# Fitting a helical minibinder to an acidic surface on an Imm8 protein

This site on an Imm8 family immunity protein from Streptosporangiaceae combines two kinds of chemistry. Its strands offer a few side chains to pack against, while the loops around them are rich in aspartate and glutamate. Those acids are comfortable in water, so a binder that covers them has to make up for the water it displaces.

The target sequence, which may be one domain of the protein, is: MRAEVKGFHSPDLAWGMEIPSGDCFGIVLQIFIGPIGGDGEESFDVLICTPDYLQKQVRESGIVDGRHHLIIDTFDHQKIEYYIQKRVASIESETWDRLAEKLGRIGLWEYEDYED

The starting design is an arginine-rich minibinder of 76 residues: RRERGRRERRRIRRAFLSVLDEFLRRRRIRFPPGQSRFIYRRVFFAFLREYAGRRFRSPKRLRRAILRFIRRYFRR

The two are predicted to dock like this:
């Protein structure tokens, strides 16, 4: 079983239309990923930030885990999307749940700590 | 069963994000990025829990229910 990106959304800007101002920013990108050929999707979230923004986080909190960060130099929707799509395409597994656990290496899976 | 649940959740999620984005934008409410991730996830799952078992055949009815929930969740 393989997955594909179904869409993108950001709570911090209009994805595909806006670019963050300056060279010190962090934005959340929600990546919608589901089985190839299926209609379903689940959310995998990353923080897109510049090195200066990451340094600011470290100064404020002392330690940043770094998990699910995508650190960039310049903001480019197409480059970010292409990188994510390549990462998603490189992963396969036997079931959706196992595939989603692997996709959780890319972004925070909405069911990562979910229990029925 | 999970594929069917994922399809319905996709529909609800897309509508929810649209309504929440507009609600926050109109009120000029912004969260730091580290918090925005958790707030969006928390609000969405709270909606799903409260409206579990409800079906929305009309997109207009779904969006209206979402807005009413969001207004209650972010009481002024």
């Amino acid at each position: 079983m393989r997955a594909e990106v179904k869409g993108f959304h950001s709570p911090d800007l209009a994805w595909g239309m806006e670019i963050p101002s300056g060279d010190c920013f962090g934005i959340v990108l929600q990546i919608f990923i589901g089985p190839i050929g299926g209609d379903g999707e689940e959310s995998f979230d990353v923080l897109i930030c510049t090195p200066d923004y990451l340094q600011k986080q470290v100064r404020e909190s002392g330690i940043v885990d770094g998990r699910h960060h995508l650190i960039i130099d310049t903001f480019d929707h197409q480059k970010i999307e292409y990188y994510i799509q390549k990462r998603v395409a490189s992963i396969e597994s036997e079931t959706w749940d196992r595939l989603a656990e692997k996709l959780g290496r890319i972004g925070l899976w909405e069911y990562e700590d979910y229990e029925d | 069963r999970r594929e069917r649940g994922r399809r319905e959740r996709r529909r609800i999620r897309r509508a929810f994000l649209s309504v929440l984005d507009e609600f926050l934008r109109r009120r000029r409410i912004r969260f730091p990025p580290g918090q925005s991730r958790f707030i969006y996830r928390r609000v969405f799952f709270a909606f799903l829990r409260e409206y579990a078992g409800r079906r929305f055949r009309s997109p207009k009815r779904l969006r209206r229910a979402i807005l009413r929930f969001i207004r209650r969740y972010f009481r002024r």

All structures and outcomes here are computed predictions about the interface, and none is measured. Each step alters the template, meaning the best design so far, and is judged against it. Substitutions are always in the binder.

## The contacts around the target's Phe32 and His9

Step 1 puts leucine in place of Arg14 and isoleucine in place of Tyr40. Arg14, on the binder's first helix, lies against the target's Phe32 and forms a salt bridge with its Glu41. Tyr40, on the second helix, rests on the target's His9 and Pro11. The pair is disfavored by the calculation, which finds no reliable bound arrangement. Losing either the charge or the aromatic ring could be responsible.

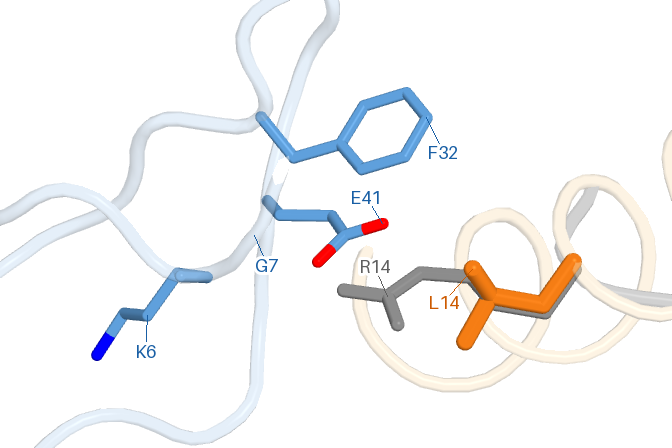
Leucine in place of Arg14, laid onto the earlier design's pose near target Lys6, Gly7, Phe32 and Glu41, with the old side chain gray, the new one orange and target residues blue. Each close-up shows one of several predicted models, with close polar atoms joined by dashes; the description keeps to bonds found in a majority of the models.

Step 2 tries asparagine in place of both Arg14 and Phe45, the latter a neighbor of the target's Glu110. This is predicted to be damaging, and the binder cannot be placed with confidence. Asparagine is probably too short to reproduce either contact, though the two effects cannot be separated.

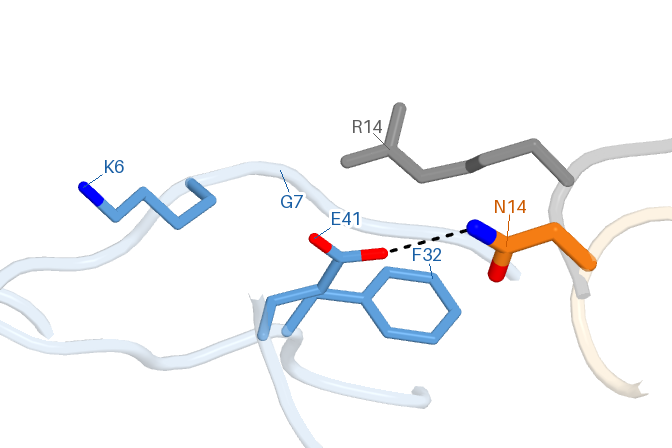
Asparagine in place of Arg14, with target Lys6, Gly7, Phe32 and Glu41.

Step 3 puts alanine in place of Arg75, a loop residue with no lasting target contact. The change is predicted to be tolerated. Alanine is just as uninvolved, and with nothing gained, the template keeps arginine.

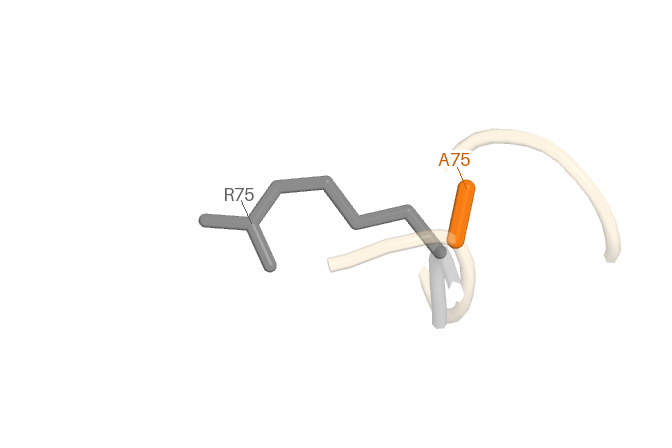
Alanine in place of Arg75, with no target residue close enough to draw.

In step 4, tyrosine goes in place of Leu17, which sits against the target's His9 and Phe32. The calculation disfavors it and yields no dependable pose. The larger ring may be hard to accommodate in this template.

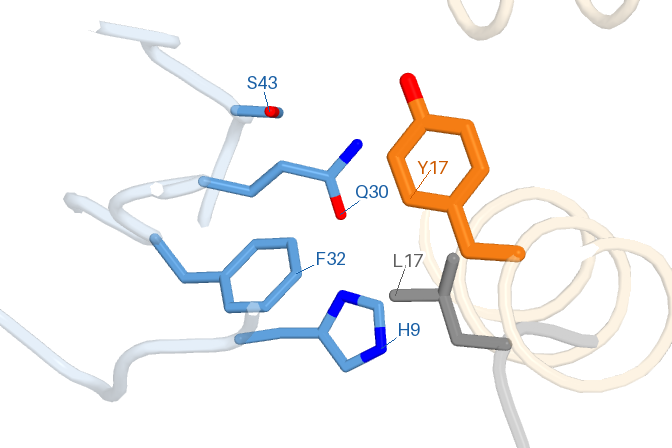
Tyrosine in place of Leu17, with target His9, Gln30, Phe32 and Ser43.

Step 5 combines tyrosine in place of Arg14 with lysine in place of Ser36, which touches the target's Pro11 and hydrogen-bonds to its Asp12. The combination is predicted to be damaging, leaving the binding mode uncertain. Every variant lacking Arg14 has fared worse, which suggests that its salt bridge matters, but each carries a second substitution.

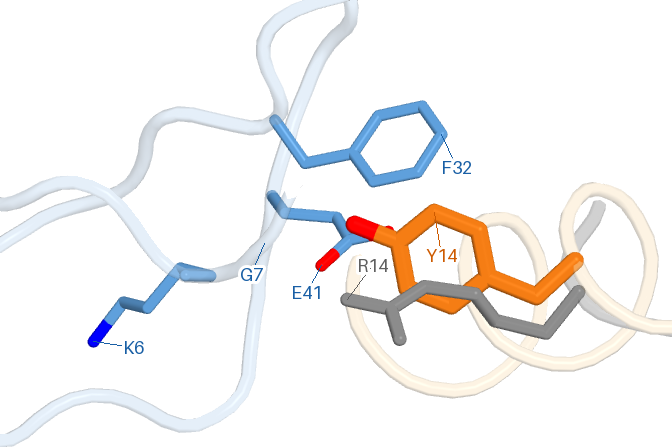
Tyrosine in place of Arg14, laid onto the earlier design's pose near target Lys6, Gly7, Phe32 and Glu41.

Step 6 places methionine in place of Tyr40, the ring against the target's His9 and Pro11. It is disfavored, and no convincing complex emerges. Aromatic faces often pack well on histidine and proline, so the likely problem is the missing ring, which the isoleucine of step 1 also lacks.

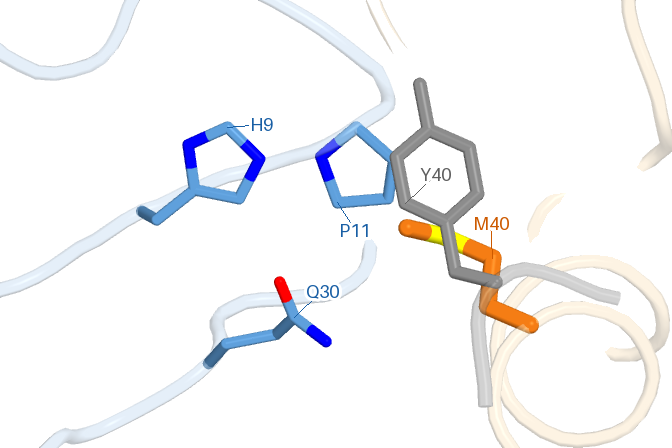
Methionine in place of Tyr40, with target His9, Pro11 and Gln30.

## The helices over the target's strands

Step 7 introduces glutamate in place of Gln35, which has no steady partner on the target, and alanine in place of Arg37, which leans on the target's Val28. The calculation favors the pair, and both enter the template. Ala37 still touches Val28, while Glu35 stays out of contact. Nearby, the binder's Arg41 trades a hydrogen bond to the backbone of target Glu110 for a salt bridge with target Asp45. A methyl group may suit valine better than a bulky cation does, but this step alone cannot assign the credit.

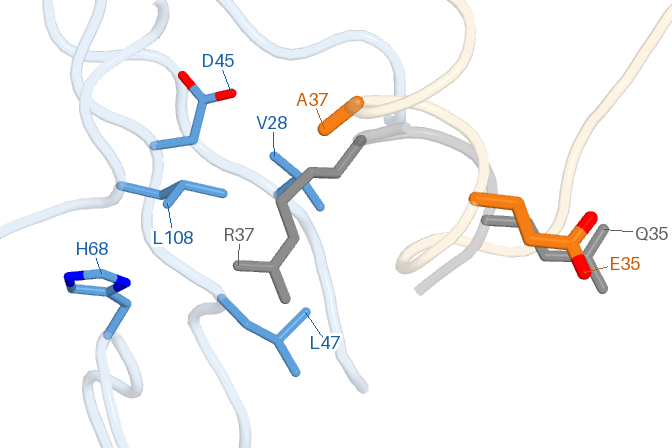
Alanine in place of Arg37 and glutamate in place of Gln35, with target Val28, Asp45, Leu47, His68 and Leu108.

Step 8 tries methionine in place of Leu20, a first-helix residue that makes no consistent contact with the target. It is predicted to be advantageous and is carried forward. Methionine makes no such contact either, so the contacts do not explain the gain.

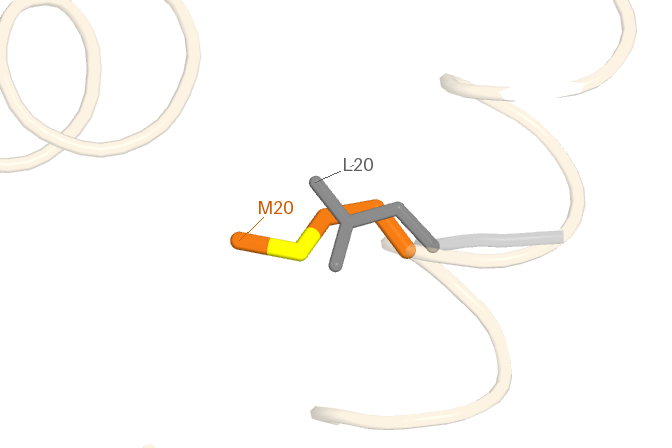
Methionine in place of Leu20, with no target residue close enough to draw.

Step 9 puts tyrosine in place of Leu17 on the updated template, where leucine still meets the target's His9 and Phe32. The result is strongly disfavored. Tyrosine keeps both neighbors and reaches target Gln30. The binder's Arg13 gains a hydrogen bond to the backbone of target Glu41, while its Arg9 loses a salt bridge with target Glu110. The extra bulk may unsettle the first helix.

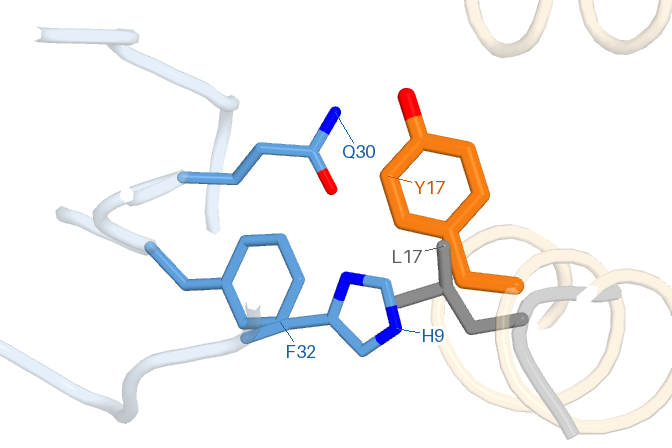
Tyrosine in place of Leu17, with target His9, Gln30 and Phe32.

Step 10 puts arginine in place of Ala37, beside the target's Val28. This is predicted to be severely damaging. Arginine still touches Val28, and the binder's Arg1, Arg6 and Arg13 pick up contacts with target Glu41 or Glu42, but its Arg9 again loses target Glu110. Because Glu35 stays, this comparison isolates position 37, where a small nonpolar side chain appears to fit much better.

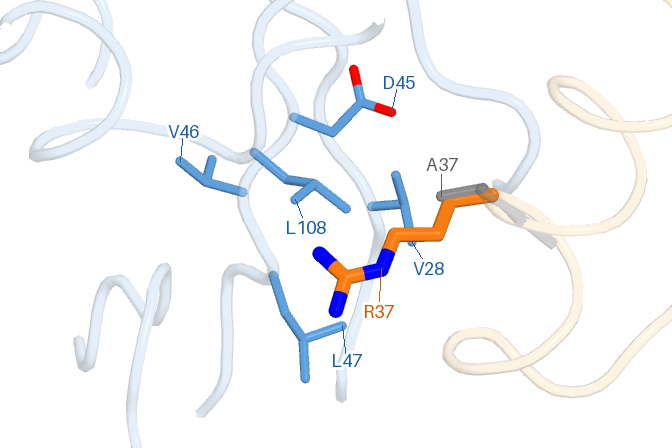
Arginine in place of Ala37, with target Val28, Asp45, Val46, Leu47 and Leu108.

Step 11 has threonine in place of Asp21, which touches and hydrogen-bonds to the target's His9. The calculation heavily disfavors it and gives no trustworthy pose. Threonine can also hydrogen-bond, but its neutral hydroxyl probably lacks the reach and attraction that a carboxylate offers histidine.

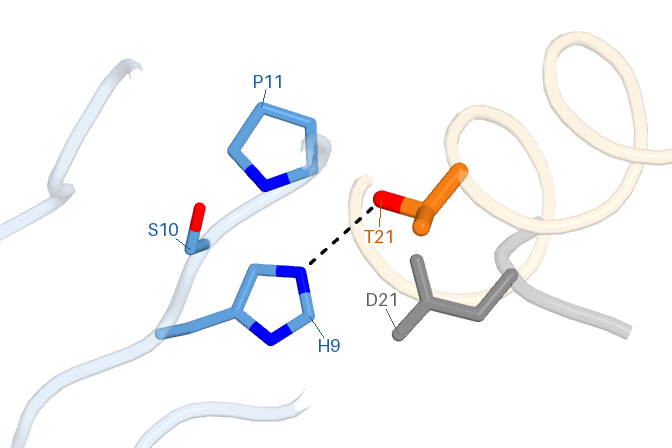
Threonine in place of Asp21, with target His9, Ser10 and Pro11.

## The first helix, from the acidic loop to the strands

Step 12 tries alanine in place of Arg10, which lies along the target's Glu41 and forms a salt bridge with it. The substitution is favored and joins the template. Alanine nestles against target Gly40 and Glu41, and the binder's Arg6 gains contact with target Glu41 and Glu42. Binder Arg9 switches its salt bridge from target Glu110 to Glu42, and binder Arg13 loses its bridge to Glu41. The improvement comes despite lost charge pairs, perhaps because a small residue relieves crowding among the arginines.

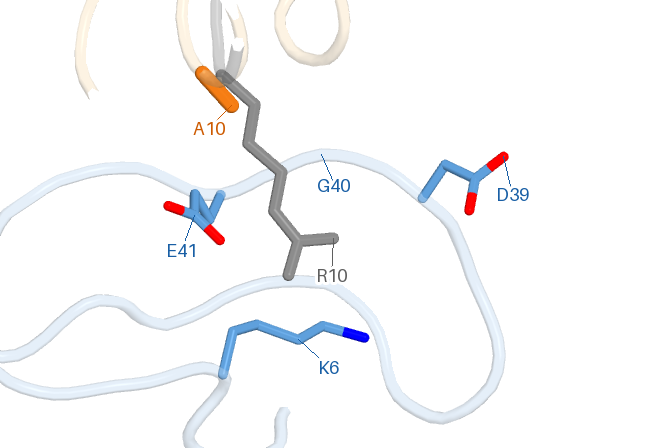
Alanine in place of Arg10, with target Lys6, Asp39, Gly40 and Glu41.

Step 13 returns to tyrosine in place of Leu17, against the target's His9 and Phe32. Here it is predicted to be tolerated, though without a gain, so leucine stays. Tyrosine again adds target Gln30, while binder Ala10 leaves target Gly40 and binder Arg41 loses a hydrogen bond to the backbone of target Leu108. Only Ala10 distinguishes this template from that of step 9, so it may give the helix more freedom to accommodate the ring. The cost of a substitution can depend on a residue two turns away.

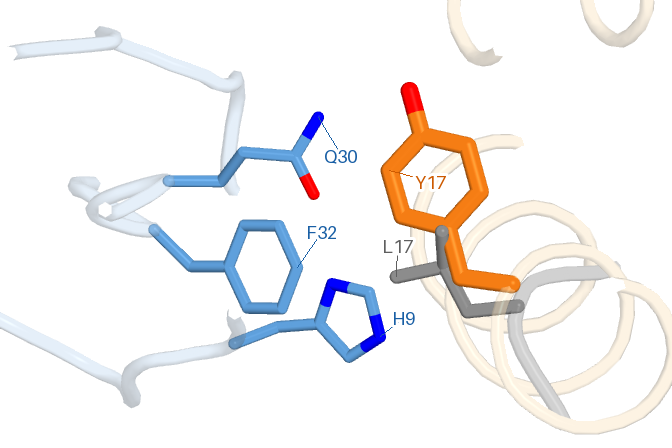
Tyrosine in place of Leu17, beside target His9, Gln30 and Phe32.

## The flank near the target's Glu110, and positions beyond it

Step 14 puts tyrosine in place of Arg41. In this template the arginine forms a salt bridge with target Asp45, hydrogen-bonds to the backbone of target Leu108 and Trp109, and lies against Leu108 and Glu110. The change is disfavored. Tyrosine hydrogen-bonds to target Ser43 and Asp45, but binder Arg9 loses its bridge to target Glu42, and binder Phe45 parts from target Glu110. A single hydroxyl seems a poor replacement for a charged group that engages an acid and backbone together.

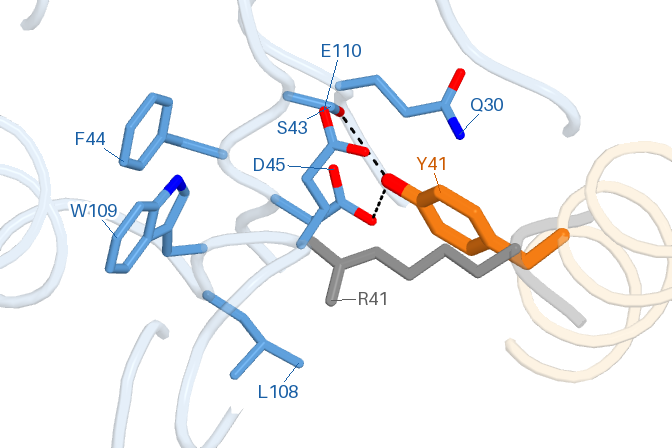
Tyrosine in place of Arg41, with target residues including Ser43, Asp45, Leu108, Trp109 and Glu110.

Step 15 introduces histidine in place of both Pro33, a loop residue touching the target's Gly26, and Phe45, which now rests on the target's Glu110 and Tyr111. The calculation is essentially indifferent, and neither is kept. His33 only grazes target Tyr53, while His45 retains the old packing and hydrogen-bonds to Glu110. Binder Glu3 also gains a hydrogen bond to target Tyr114, and binder Ala37 reaches target Asp45. These additions bring no net benefit, although opposing effects could be canceling.

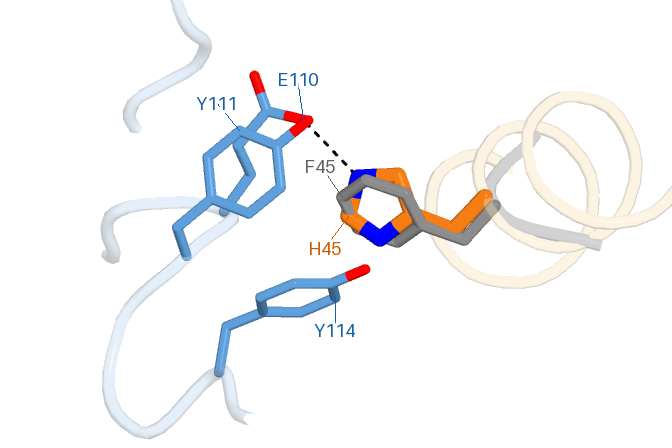
Histidine in place of Phe45, with target Glu110, Tyr111 and Tyr114.

Step 16 tries glutamate in place of Arg68, on the third helix and clear of the target. The charge reversal is predicted to be neutral and is not retained. Binder Pro33 gains contact with target Asp12, but the glutamate itself is probably too remote to matter.

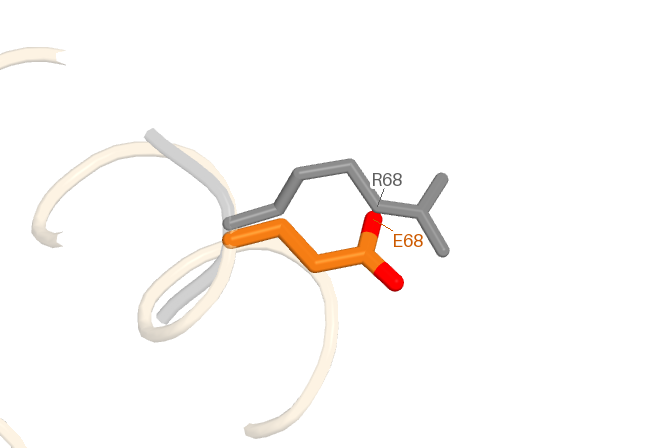
Glutamate in place of Arg68, with no target residue close enough to draw.

In step 17, arginine goes in place of Phe38, a second-helix residue without a regular target partner. It is predicted to be tolerated, and the template is unchanged. The arginine finds no partner either, and a new salt bridge between binder Arg2 and target Glu42 brings no evident advantage.

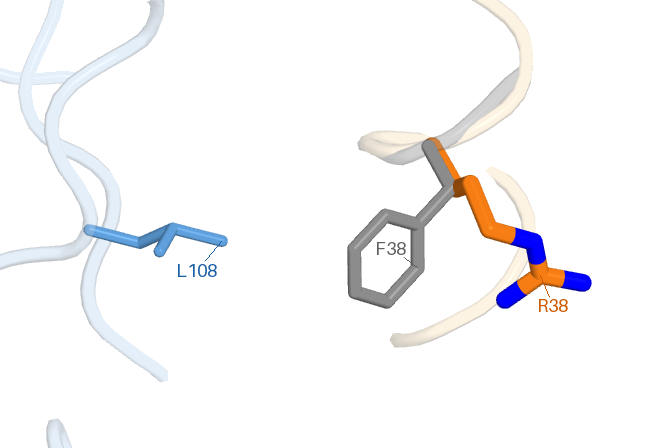
Arginine in place of Phe38, with target Leu108.

Step 18 puts glutamate in place of Phe45, the ring against the target's Glu110 and Tyr111. The calculation favors it, and it is adopted. Glu45 holds no steady target contact, and the binder shifts position. Its Arg2 now forms a salt bridge with target Asp116, while its Arg6 exchanges packing on target Gly40, Glu41 and Glu42 for a salt bridge with Glu42. One possibility is that repulsion from Glu110, which phenylalanine and histidine would not produce, nudges the binder toward better charge pairing elsewhere.

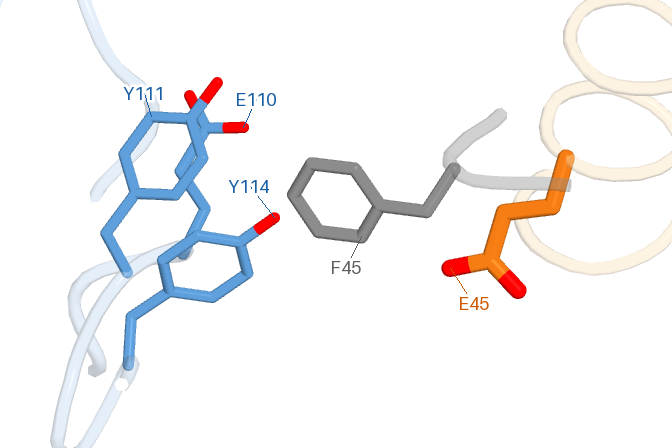
Glutamate in place of Phe45, with target Glu110, Tyr111 and Tyr114.

## The interface as a whole

The best design is the product of step 18, carrying Ala10, Met20, Glu35, Ala37 and Glu45. It is strongly favored over the starting design, and its interface is predicted with confidence.

Its sequence is: RRERGRRERARIRRAFLSVMDEFLRRRRIRFPPGESAFIYRRVFEAFLREYAGRRFRSPKRLRRAILRFIRRYFRR

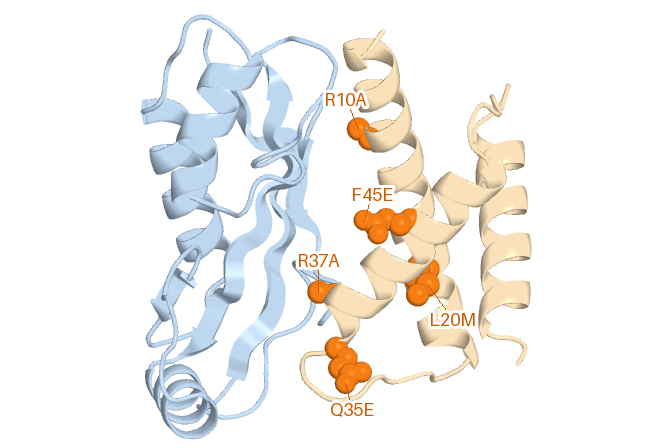
The whole final complex, with the target pale blue, the binder pale orange and side chains that differ from the start as orange spheres.

The predictions favor a binder that packs closely over the target's strands and the adjoining loop. That means leucine at position 17 against target His9 and Phe32, aspartate at 21 to hydrogen-bond with His9, and an aromatic ring at 40 against target His9 and Pro11. Small side chains are preferred at 37, over target Val28, and at 10, beside target Glu41.

Around this center, the favored design pairs arginines with the target's acids: Arg2 with Asp116, Arg6 with Glu42 and Asp97, Arg9 and Arg13 with Glu110, and Arg14 with Glu41. The binder's Arg13 and Arg14 also cover target Phe32. Glutamate at 45 and methionine at 20 are favored too, apparently indirectly. Arginine is preferred to tyrosine at 41, although it is not among the final pose's contacts.

The predictions argue against removing the ring at 40 or the carboxylate at 21, and less certainly against replacing Arg14. Tyrosine at 17 is at best tolerated. Even on so acidic a target, they disfavor arginine at 10 and 37, where alanine is the better modelled fit.